A glutamine on a strand of the target offers its backbone as a hydrogen-bonding partner, and a loop of the binder lies alongside it. The target is an RNA-binding protein from Aeromonas, and the binder is a 67-residue minibinder. Every structure and binding effect described here is computed, not measured.

Target sequence: MTNKKIFMIEALIKSEQAVDVFLVNGICLKGRLVAQTSGYLVLSDFMAKKAPQIIYRHAISTIVPIGAFDVESALVDPMLPECKQGEALLDAIMSQNLSTSVFMMNGIRLVGILVSQTEESFLMKVFNGCQEIRKAAIATIVPS

Starting binder: MKFRLAFFFDDDGSFKKLKTVKADEEEAKKIAKEEAKKLLKKSKKAKKISTFVLNENGFLVDFFIVR

In silico complex, binder last:
Amino acid sequence: MTNKKIFMIEALIKSEQAVDVFLVNGICLKGRLVAQTSGYLVLSDFMAKKAPQIIYRHAISTIVPIGAFDVESALVDPMLPECKQGEALLDAIMSQNLSTSVFMMNGIRLVGILVSQTEESFLMKVFNGCQEIRKAAIATIVPS
Amino acid sequence: MKFRLAFFFDDDGSFKKLKTVKADEEEAKKIAKEEAKKLLKKSKKAKKISTFVLNENGFLVDFFIVR
């Protein structure tokens, strides 16, 4: 059985064109795709004076380019290996103690400081305590 | 090899300077750090720059904040 790949995300990062990212929970995020990892995409808001946000791949339903999109660009293998870079972005968020919003798949927003992680979870410090957040339940992470 | 460098300024949240460098990974990271420092010095309002080092597929190779 042979699997073909679609390289739309790579093309959209290169073209820097605007996209709508529809989440499985029905939320639509608007912006430009900046970067990717094996687990998530990084999206910048069009008008926000905020850091780009992290969108977990498991939370994404569809990605829609805004305006004309060259379909053939999504079919061309860029011929580069996938890079499994460590958690440099998440490590920076945690080490810098950034106040961070974690938006859950069910729409609930958690606010706190991400202090550590495992493969499956974050530990987040909140005003009067801490809580474990399962990564599989997260839709987006928005540092400030 | 080629890497893309993206720089986000905290003052207006909008501009991302994109730069392509032909270097190995470690040299690309050094160039990114040096460029971010230069951009921060030239900025009148930004207090930090978030710096992304990307391969040609947009995969995140490194990330750091320059203050």
């Amino acid at each position: 059985m042979t699997n073909k790949k679609i390289f739309m995300i790579e093309a959209l990062i290169k073209s820097e064109q605007a996209v709508d990212v529809f989440l499985v929970n029905g939320i639509c995020l608007k912006g430009r795709l900046v970067a990717q990892t094996s687990g998530y995409l990084v999206l910048s808001d069009f008008m926000a004076k905020k850091a780009p946000q992290i969108i977990y791949r498991h939370a994404i339903s569809t990605i829609v380019p805004i305006g004309a999109f060259d379909v053939e660009s999504a079919l061309v293998d860029p011929m580069l290996p996938e890079c499994k870079q460590g958690e440099a972005l998440l490590d920076a968020i945690m080490s810098q103690n950034l106040s961070t919003s974690v938006f859950m798949m069910n729409g609930i927003r958690l606010v706190g400081i991400l202090v550590s992680q495992t493969e499956e979870s974050f530990l987040m410090k909140v005003f009067n305590g801490c809580q474990e957040i399962r990564k599989a339940a997260i839709a987006t992470i928005v540092p400030s | 090899m080629k890497f893309r460098l993206a720089f986000f300024f905290d003052d207006d949240g909008s501009f991302k300077k994109l730069k392509t460098v032909k270097a190995d990974e470690e040299e690309a990271k050094k160039i990114a750090k040096e460029e971010a420092k230069k951009l921060l010095k030239k900025s009148k309002k930004a207090k930090k720059i978030s710096t992304f080092v990307l391969n040609e597929n947009g995969f995140l190779v490194d990330f750091f904040i320059v203050r």

That glutamine is the target's Gln36. Each trial makes one or more substitutions in the working design, meaning the best binder so far, and is compared against it.

## Trial 1: N57G/I65L

Q: What does N57G/I65L do to the starting binder?

A: Predicted binding is about the same, so neither substitution is kept. In the binder's loop, glycine gives up Asn57's contacts with target Glu10, Pro78 and Leu80 but retains the backbone hydrogen bond to Gln36. On the binder's fourth strand, Leu65 meets target Gln96 as isoleucine does.

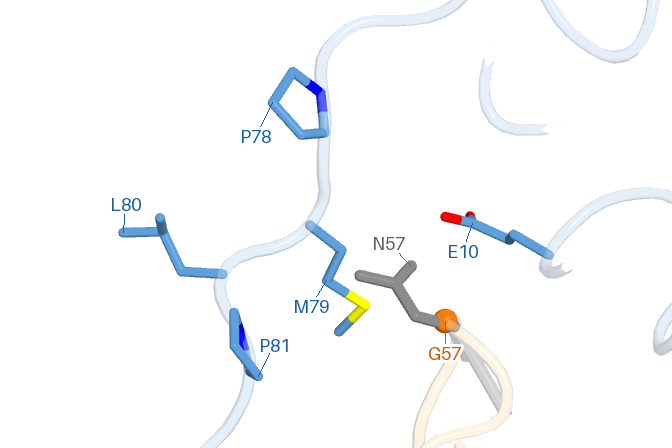
N57G, with the old side chain in gray, the new residue in orange, and target Glu10 and Pro78 through Pro81 in blue. Each close-up shows one of several predicted models, with close polar atoms joined by dashes; the text counts only contacts that most of the models share.

## Trial 2: F59N/L60F

Q: How do the neighboring loop substitutions F59N/L60F fare?

A: They are computed to be strongly unfavorable. In the working design, binder Phe59 rests against target Gln36, Thr37 and Cys83, while binder Leu60 pairs backbones with Gln36 and touches Thr37 and Leu89. The variant has no reliable bound structure, and either substitution could be responsible.

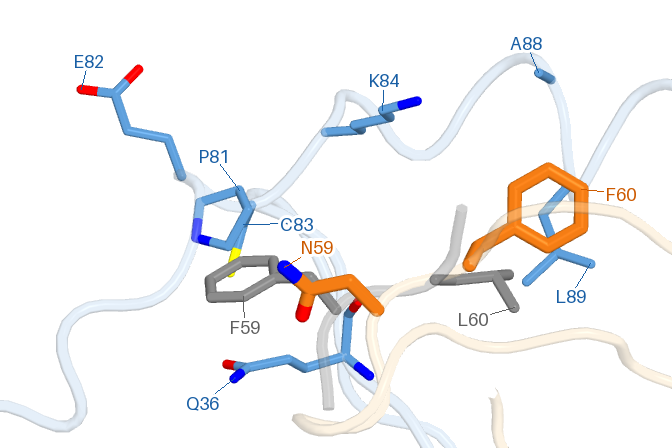
F59N/L60F, with target residues including Gln36, Cys83 and Leu89.

## Trial 3: R4F/D62K

Q: What follows from R4F/D62K, on the first and fourth strands?

A: The pair is expected to hurt badly. Binder Arg4 forms a salt bridge with target Glu16, hydrogen-bonds to the Ile13 backbone and leans on Lys14. Phenylalanine's ring can supply neither polar interaction. Binder Asp62 only grazes target Ala88, though its charge reversal may also contribute.

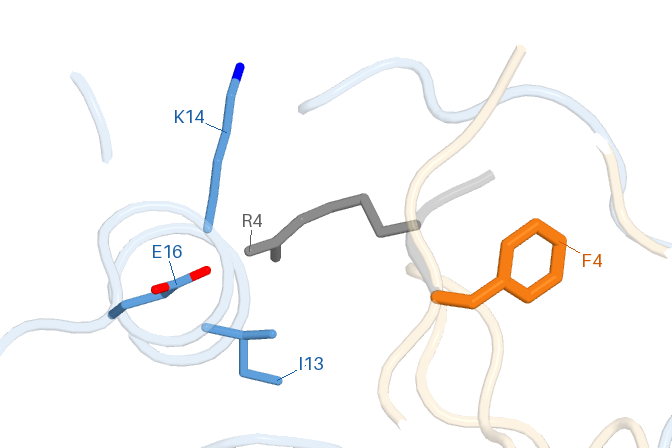
R4F beside target Ile13, Lys14 and Glu16.

## Trial 4: R4N/F59K

Q: How does the binder respond to R4N/F59K?

A: This is predicted to diminish binding sharply, with no dependable placement on the target. Asparagine lacks the charge and reach that binder Arg4 brings to target Glu16, and lysine removes the ring lying against target Gln36 and Thr37. The effects cannot be separated here.

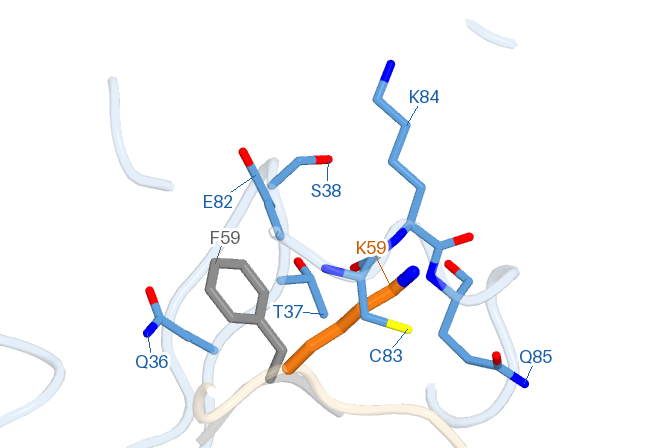
F59K overlaid on the working design's pose, near target Gln36, Thr37 and Cys83.

## Trial 5: K48R/L54R

Q: What happens when K48R/L54R introduces two arginines?

A: The result is computed to be highly unfavorable. Binder Lys48, in a loop, just brushes target Leu98 and Ser144, while Leu54 on the binder's third strand sits against target Ala35. A long, charged side chain may suit that small nonpolar neighbor poorly, but L54R is not tested alone.

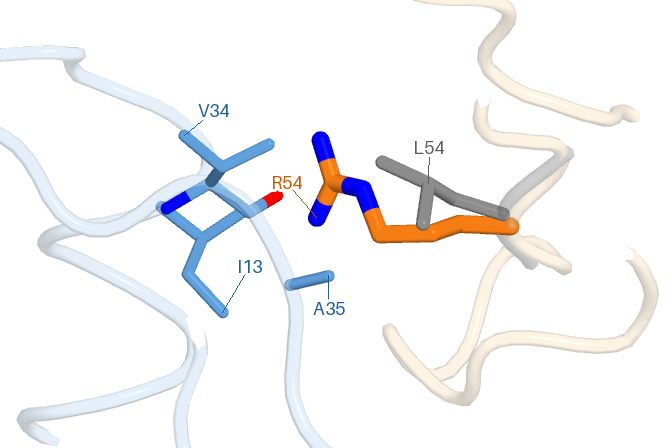
L54R superimposed on the working design's pose, with target Ile13, Val34 and Ala35.

## Trial 6: K16Q

Q: Does removing a charge with K16Q matter?

A: It is expected neither to help nor to hurt, and the working design stands. Neither lysine nor glutamine at this spot on the binder's second strand makes lasting contact with the target.

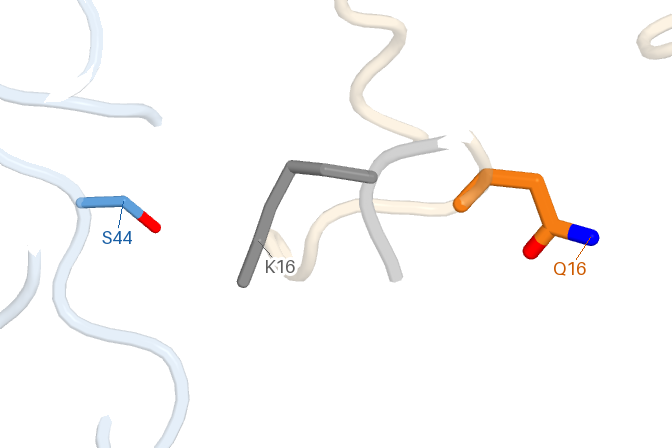
K16Q with target Ser44.

## Trial 7: L60G

Q: What if L60G removes a loop side chain altogether?

A: It is predicted to diminish binding greatly, and the bound arrangement becomes uncertain. Glycine could in principle still hydrogen-bond to the backbone of target Gln36. The loss therefore probably reflects leucine's missing contacts with target Thr37 and Leu89, or a floppier loop.

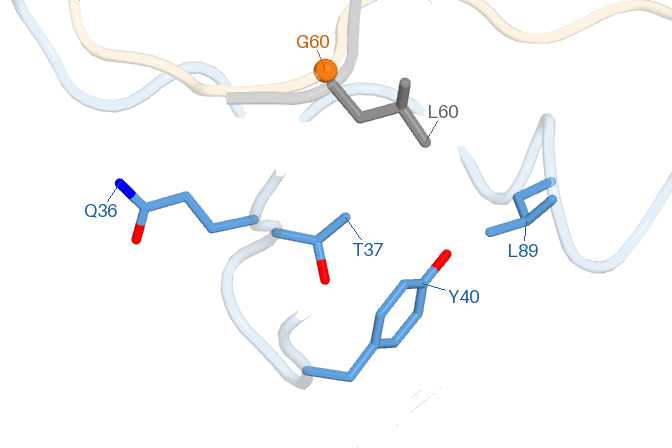
L60G placed on the working design's pose, with target Gln36, Thr37, Tyr40 and Leu89.

## Trial 8: F59R

Q: How does F59R, trading a ring for a charge, turn out?

A: Expect it to hurt severely: no convincing complex is predicted. Binder Phe59 lays a flat, nonpolar face against target Gln36, Thr37 and Cys83. Arginine is flexible and costly to shield from water, which plausibly makes it a poor replacement.

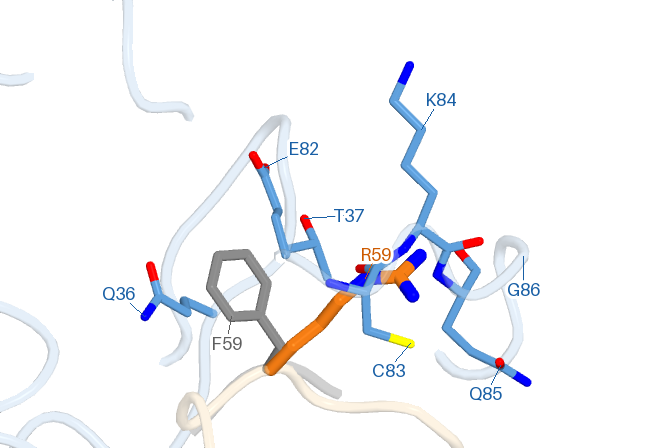
F59R overlaid on the working design's pose, near target Gln36, Thr37 and Cys83.

## Trial 9: R4Y

Q: What does R4Y do on the first strand?

A: Tyrosine is computed to be very unfavorable, leaving the binder's position unresolved. Its hydroxyl can form hydrogen bonds, but it cannot replace the salt bridge to target Glu16. Together with the paired trials at this position, that suggests arginine's charge and its reach to the target's Ile13 backbone matter.

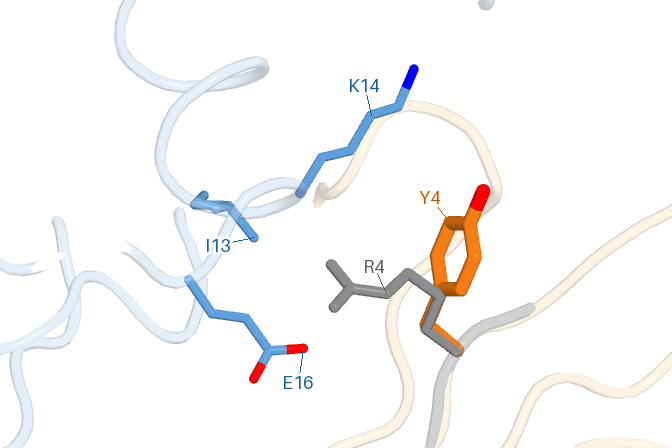
R4Y laid onto the working design's pose, beside target Ile13, Lys14 and Glu16.

## Trial 10: E25L/F63L

Q: What comes of the two leucines in E25L/F63L?

A: Together they are predicted to diminish binding steeply. Phe63, on the binder's fourth strand, covers Ala88, Leu89 and Ala92 of a target helix, and leucine may be too small to span that patch. Binder Glu25, in the first helix, has no consistent target partner, but replacing it could affect the fold.

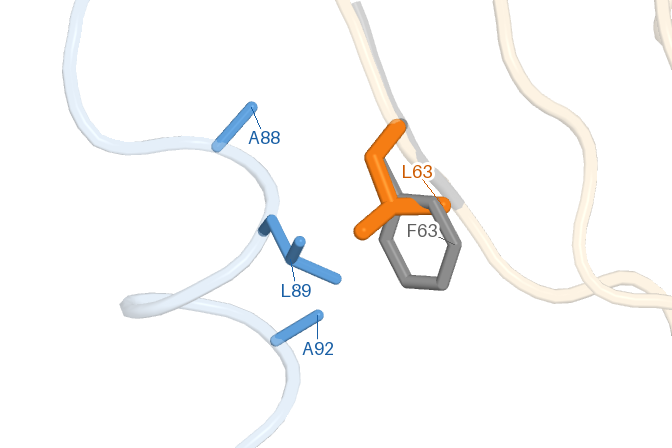
F63L superimposed on the working design's pose, with target Ala88, Leu89 and Ala92.

## Trial 11: L54V

Q: What if L54V shortens a side chain on the third strand?

A: This is predicted to boost binding, and the variant becomes the working design. Valine keeps leucine's contact with target Ala35. Nearby, binder Phe52 now reaches target Leu89 and binder Leu60 reaches Ala35, while binder Asn57 loses touch with target Glu10. Valine favors strands, and its smaller size may let the surrounding nonpolar groups settle closer.

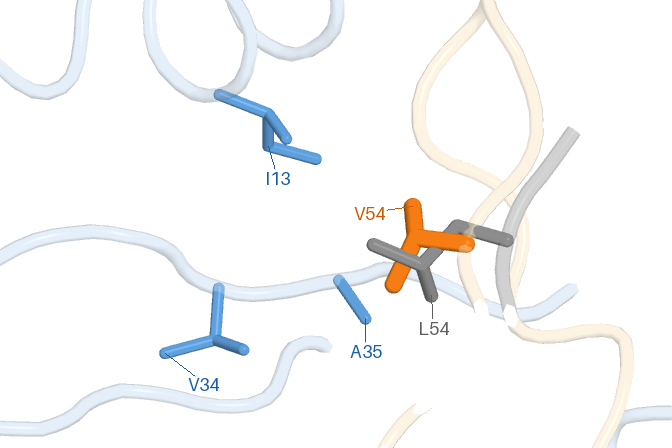
L54V with target Ile13, Val34 and Ala35.

## Trial 12: L60Y

Q: How does the loop take L60Y?

A: The substitution is expected to hurt considerably. Tyrosine preserves the backbone bond to target Gln36 and the contact with Leu89, but exchanges Ala35 and Thr37 for Lys84. Binder Phe63 loses target Ala88, and binder Lys29 comes near the like-charged Lys84. The larger ring seems to shift the fit, outweighing new contacts from binder Lys16 and Asn57 to target Lys50 and Glu10, respectively.

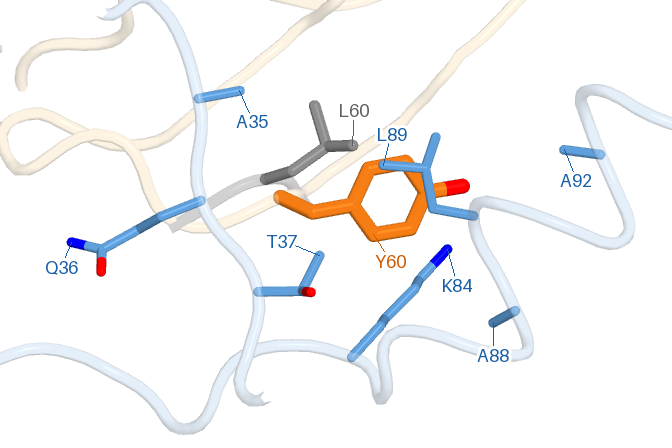
L60Y among target residues including Ala35, Gln36, Lys84 and Leu89.

## Trial 13: E56Y/L60H

Q: Where does E56Y/L60H lead?

A: It is computed to be strongly unfavorable, with no trustworthy bound model. In the working design's loop, Glu56 touches target Leu80. Histidine may match target Ala35 and Leu89 less well than the nonpolar Leu60 it replaces, though either substitution could carry the cost.

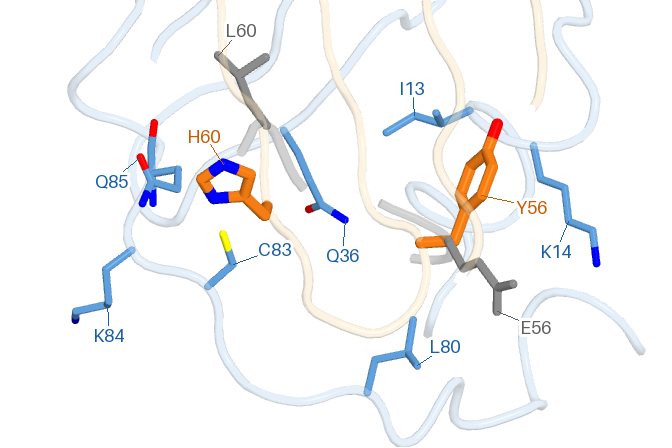
E56Y/L60H overlaid on the working design's pose, near target Gln36, Leu80 and Lys84.

## Trial 14: K16Q/L18K

Q: What happens when K16Q/L18K moves a charge along the second strand?

A: The pair is expected to help, and both substitutions enter the working design. Binder Lys18 keeps leucine's contact with target Glu16 and adds a salt bridge. Binder Gln16 skims target Ser44, Asp45 and Ala48, where lysine skims Phe46. Elsewhere, binder Ser14 gains hydrogen bonds to the backbone of target Ala48 and Lys49, and binder Asn57 leaves target Pro78.

Since K16Q alone is neutral in the starting binder, the salt bridge is a plausible explanation, but L18K is not tested by itself.

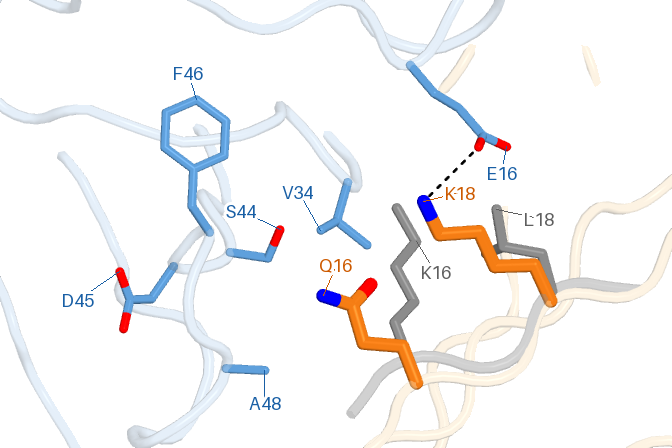
K16Q/L18K with target residues including Glu16, Ser44, Asp45, Phe46 and Ala48.

## Trial 15: V54Y

Q: What is the effect of an aromatic ring from V54Y?

A: It is predicted to diminish binding drastically, and the complex cannot be modelled with confidence. Valine and leucine both fit against target Ala35, so tyrosine probably needs more room than this spot offers.

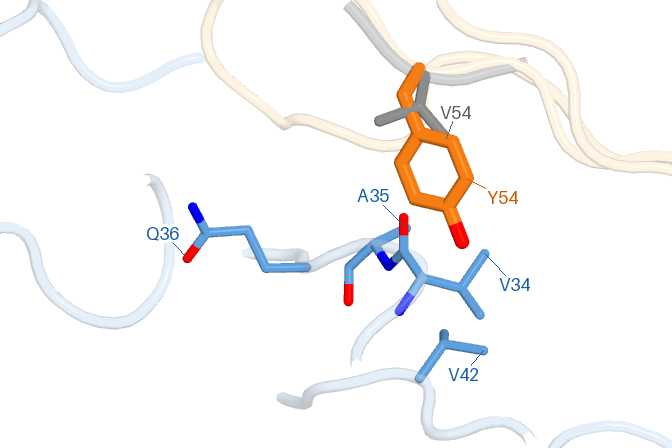
V54Y placed on the working design's pose, with target Val34, Ala35, Gln36 and Val42.

## Trial 16: A6V

Q: Does A6V, on the first strand, change anything?

A: It is computed to be roughly neutral and is not carried forward. Valine makes fuller contact with target Val34 than alanine does, while binder Ser14 loses its bonds to target Ala48 and Lys49. These changes may cancel, or both may be minor.

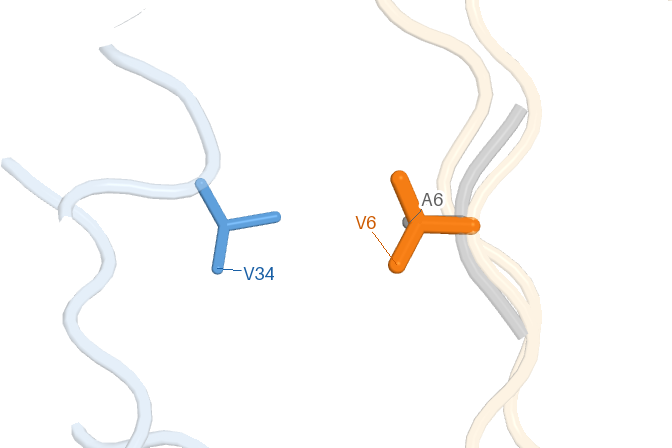
A6V next to target Val34.

## Trial 17: V66A

Q: What about trimming a fourth-strand side chain with V66A?

A: Predicted binding is essentially unchanged, so the working design keeps valine. Neither side chain engages the target steadily. Binder Ser14 again loses its hydrogen bonds, which suggests that they contribute little.

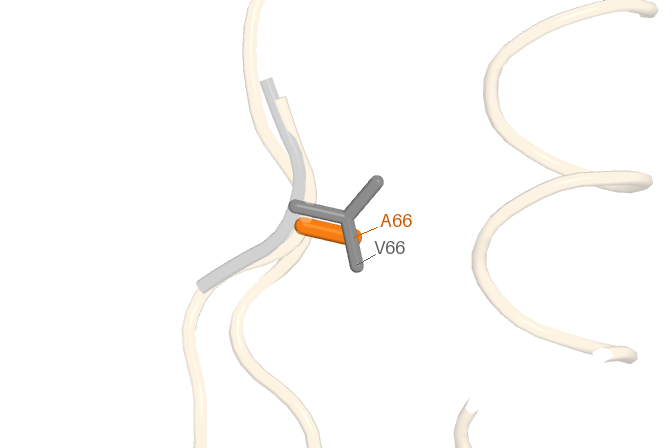
V66A, with no target residue close enough to draw.

## Trial 18: F8L/F59L

Q: How does F8L/F59L compare with the working design?

A: It is expected to hurt a great deal. On the binder's first strand, Phe8 spans target Val34, Ser44 and Pro52, whereas leucine reaches only Pro52. Binder Leu59 keeps target Gln36 but trades Thr37 and Met79 for Pro81. Binder Phe52 also loses target Leu89, and binder Ser14 its bond to target Ala48. Reduced surface coverage is the likely cause, though each substitution's share is unknown.

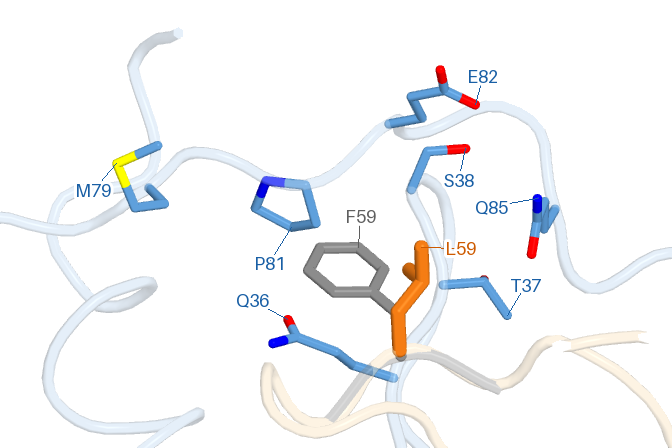
F59L with target residues including Gln36, Thr37, Met79 and Pro81.

## What this target wants

The best design overall carries K16Q/L18K/L54V. It is predicted to bind better than the starting binder, with a confidently modelled interface.

Final binder: MKFRLAFFFDDDGSFQKKKTVKADEEEAKKIAKEEAKKLLKKSKKAKKISTFVVNENGFLVDFFIVR

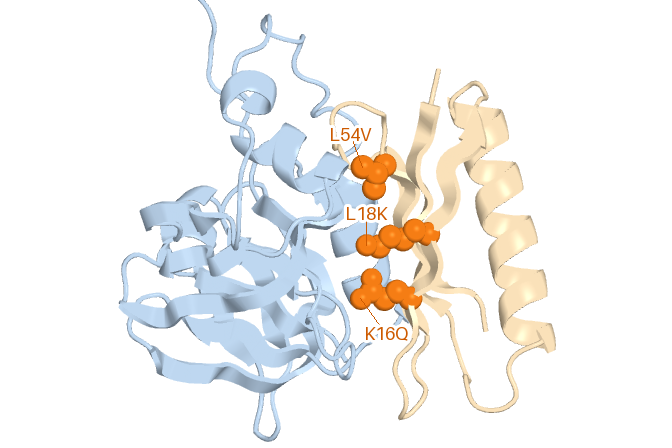
The whole final complex, with the target in pale blue, the binder in pale orange and side chains that differ from the start as orange spheres.

The predictions favor a binder loop, residues 57 to 60, whose backbone hydrogen-bonds to target Gln36, with phenylalanine at 59 and leucine at 60. Binder position 54 does best with a compact nonpolar valine against target Ala35. Near target Glu16, the predictions favor long, positive side chains: Arg4 on the binder, joined by Lys18, whose benefit is seen only alongside Gln16.

Binder Phe8 and Phe52 cover the target patch around Val34 and Pro52, and binder Phe63 covers the helix around target Leu89. These rings look worth keeping, although Phe8 and Phe63 are changed only in pairs and Phe52 is untested.

The predictions argue against tyrosine at binder positions 4, 54 or 60, arginine at 59 and glycine at 60. Extra contact alone, as with A6V, does not guarantee a predicted gain.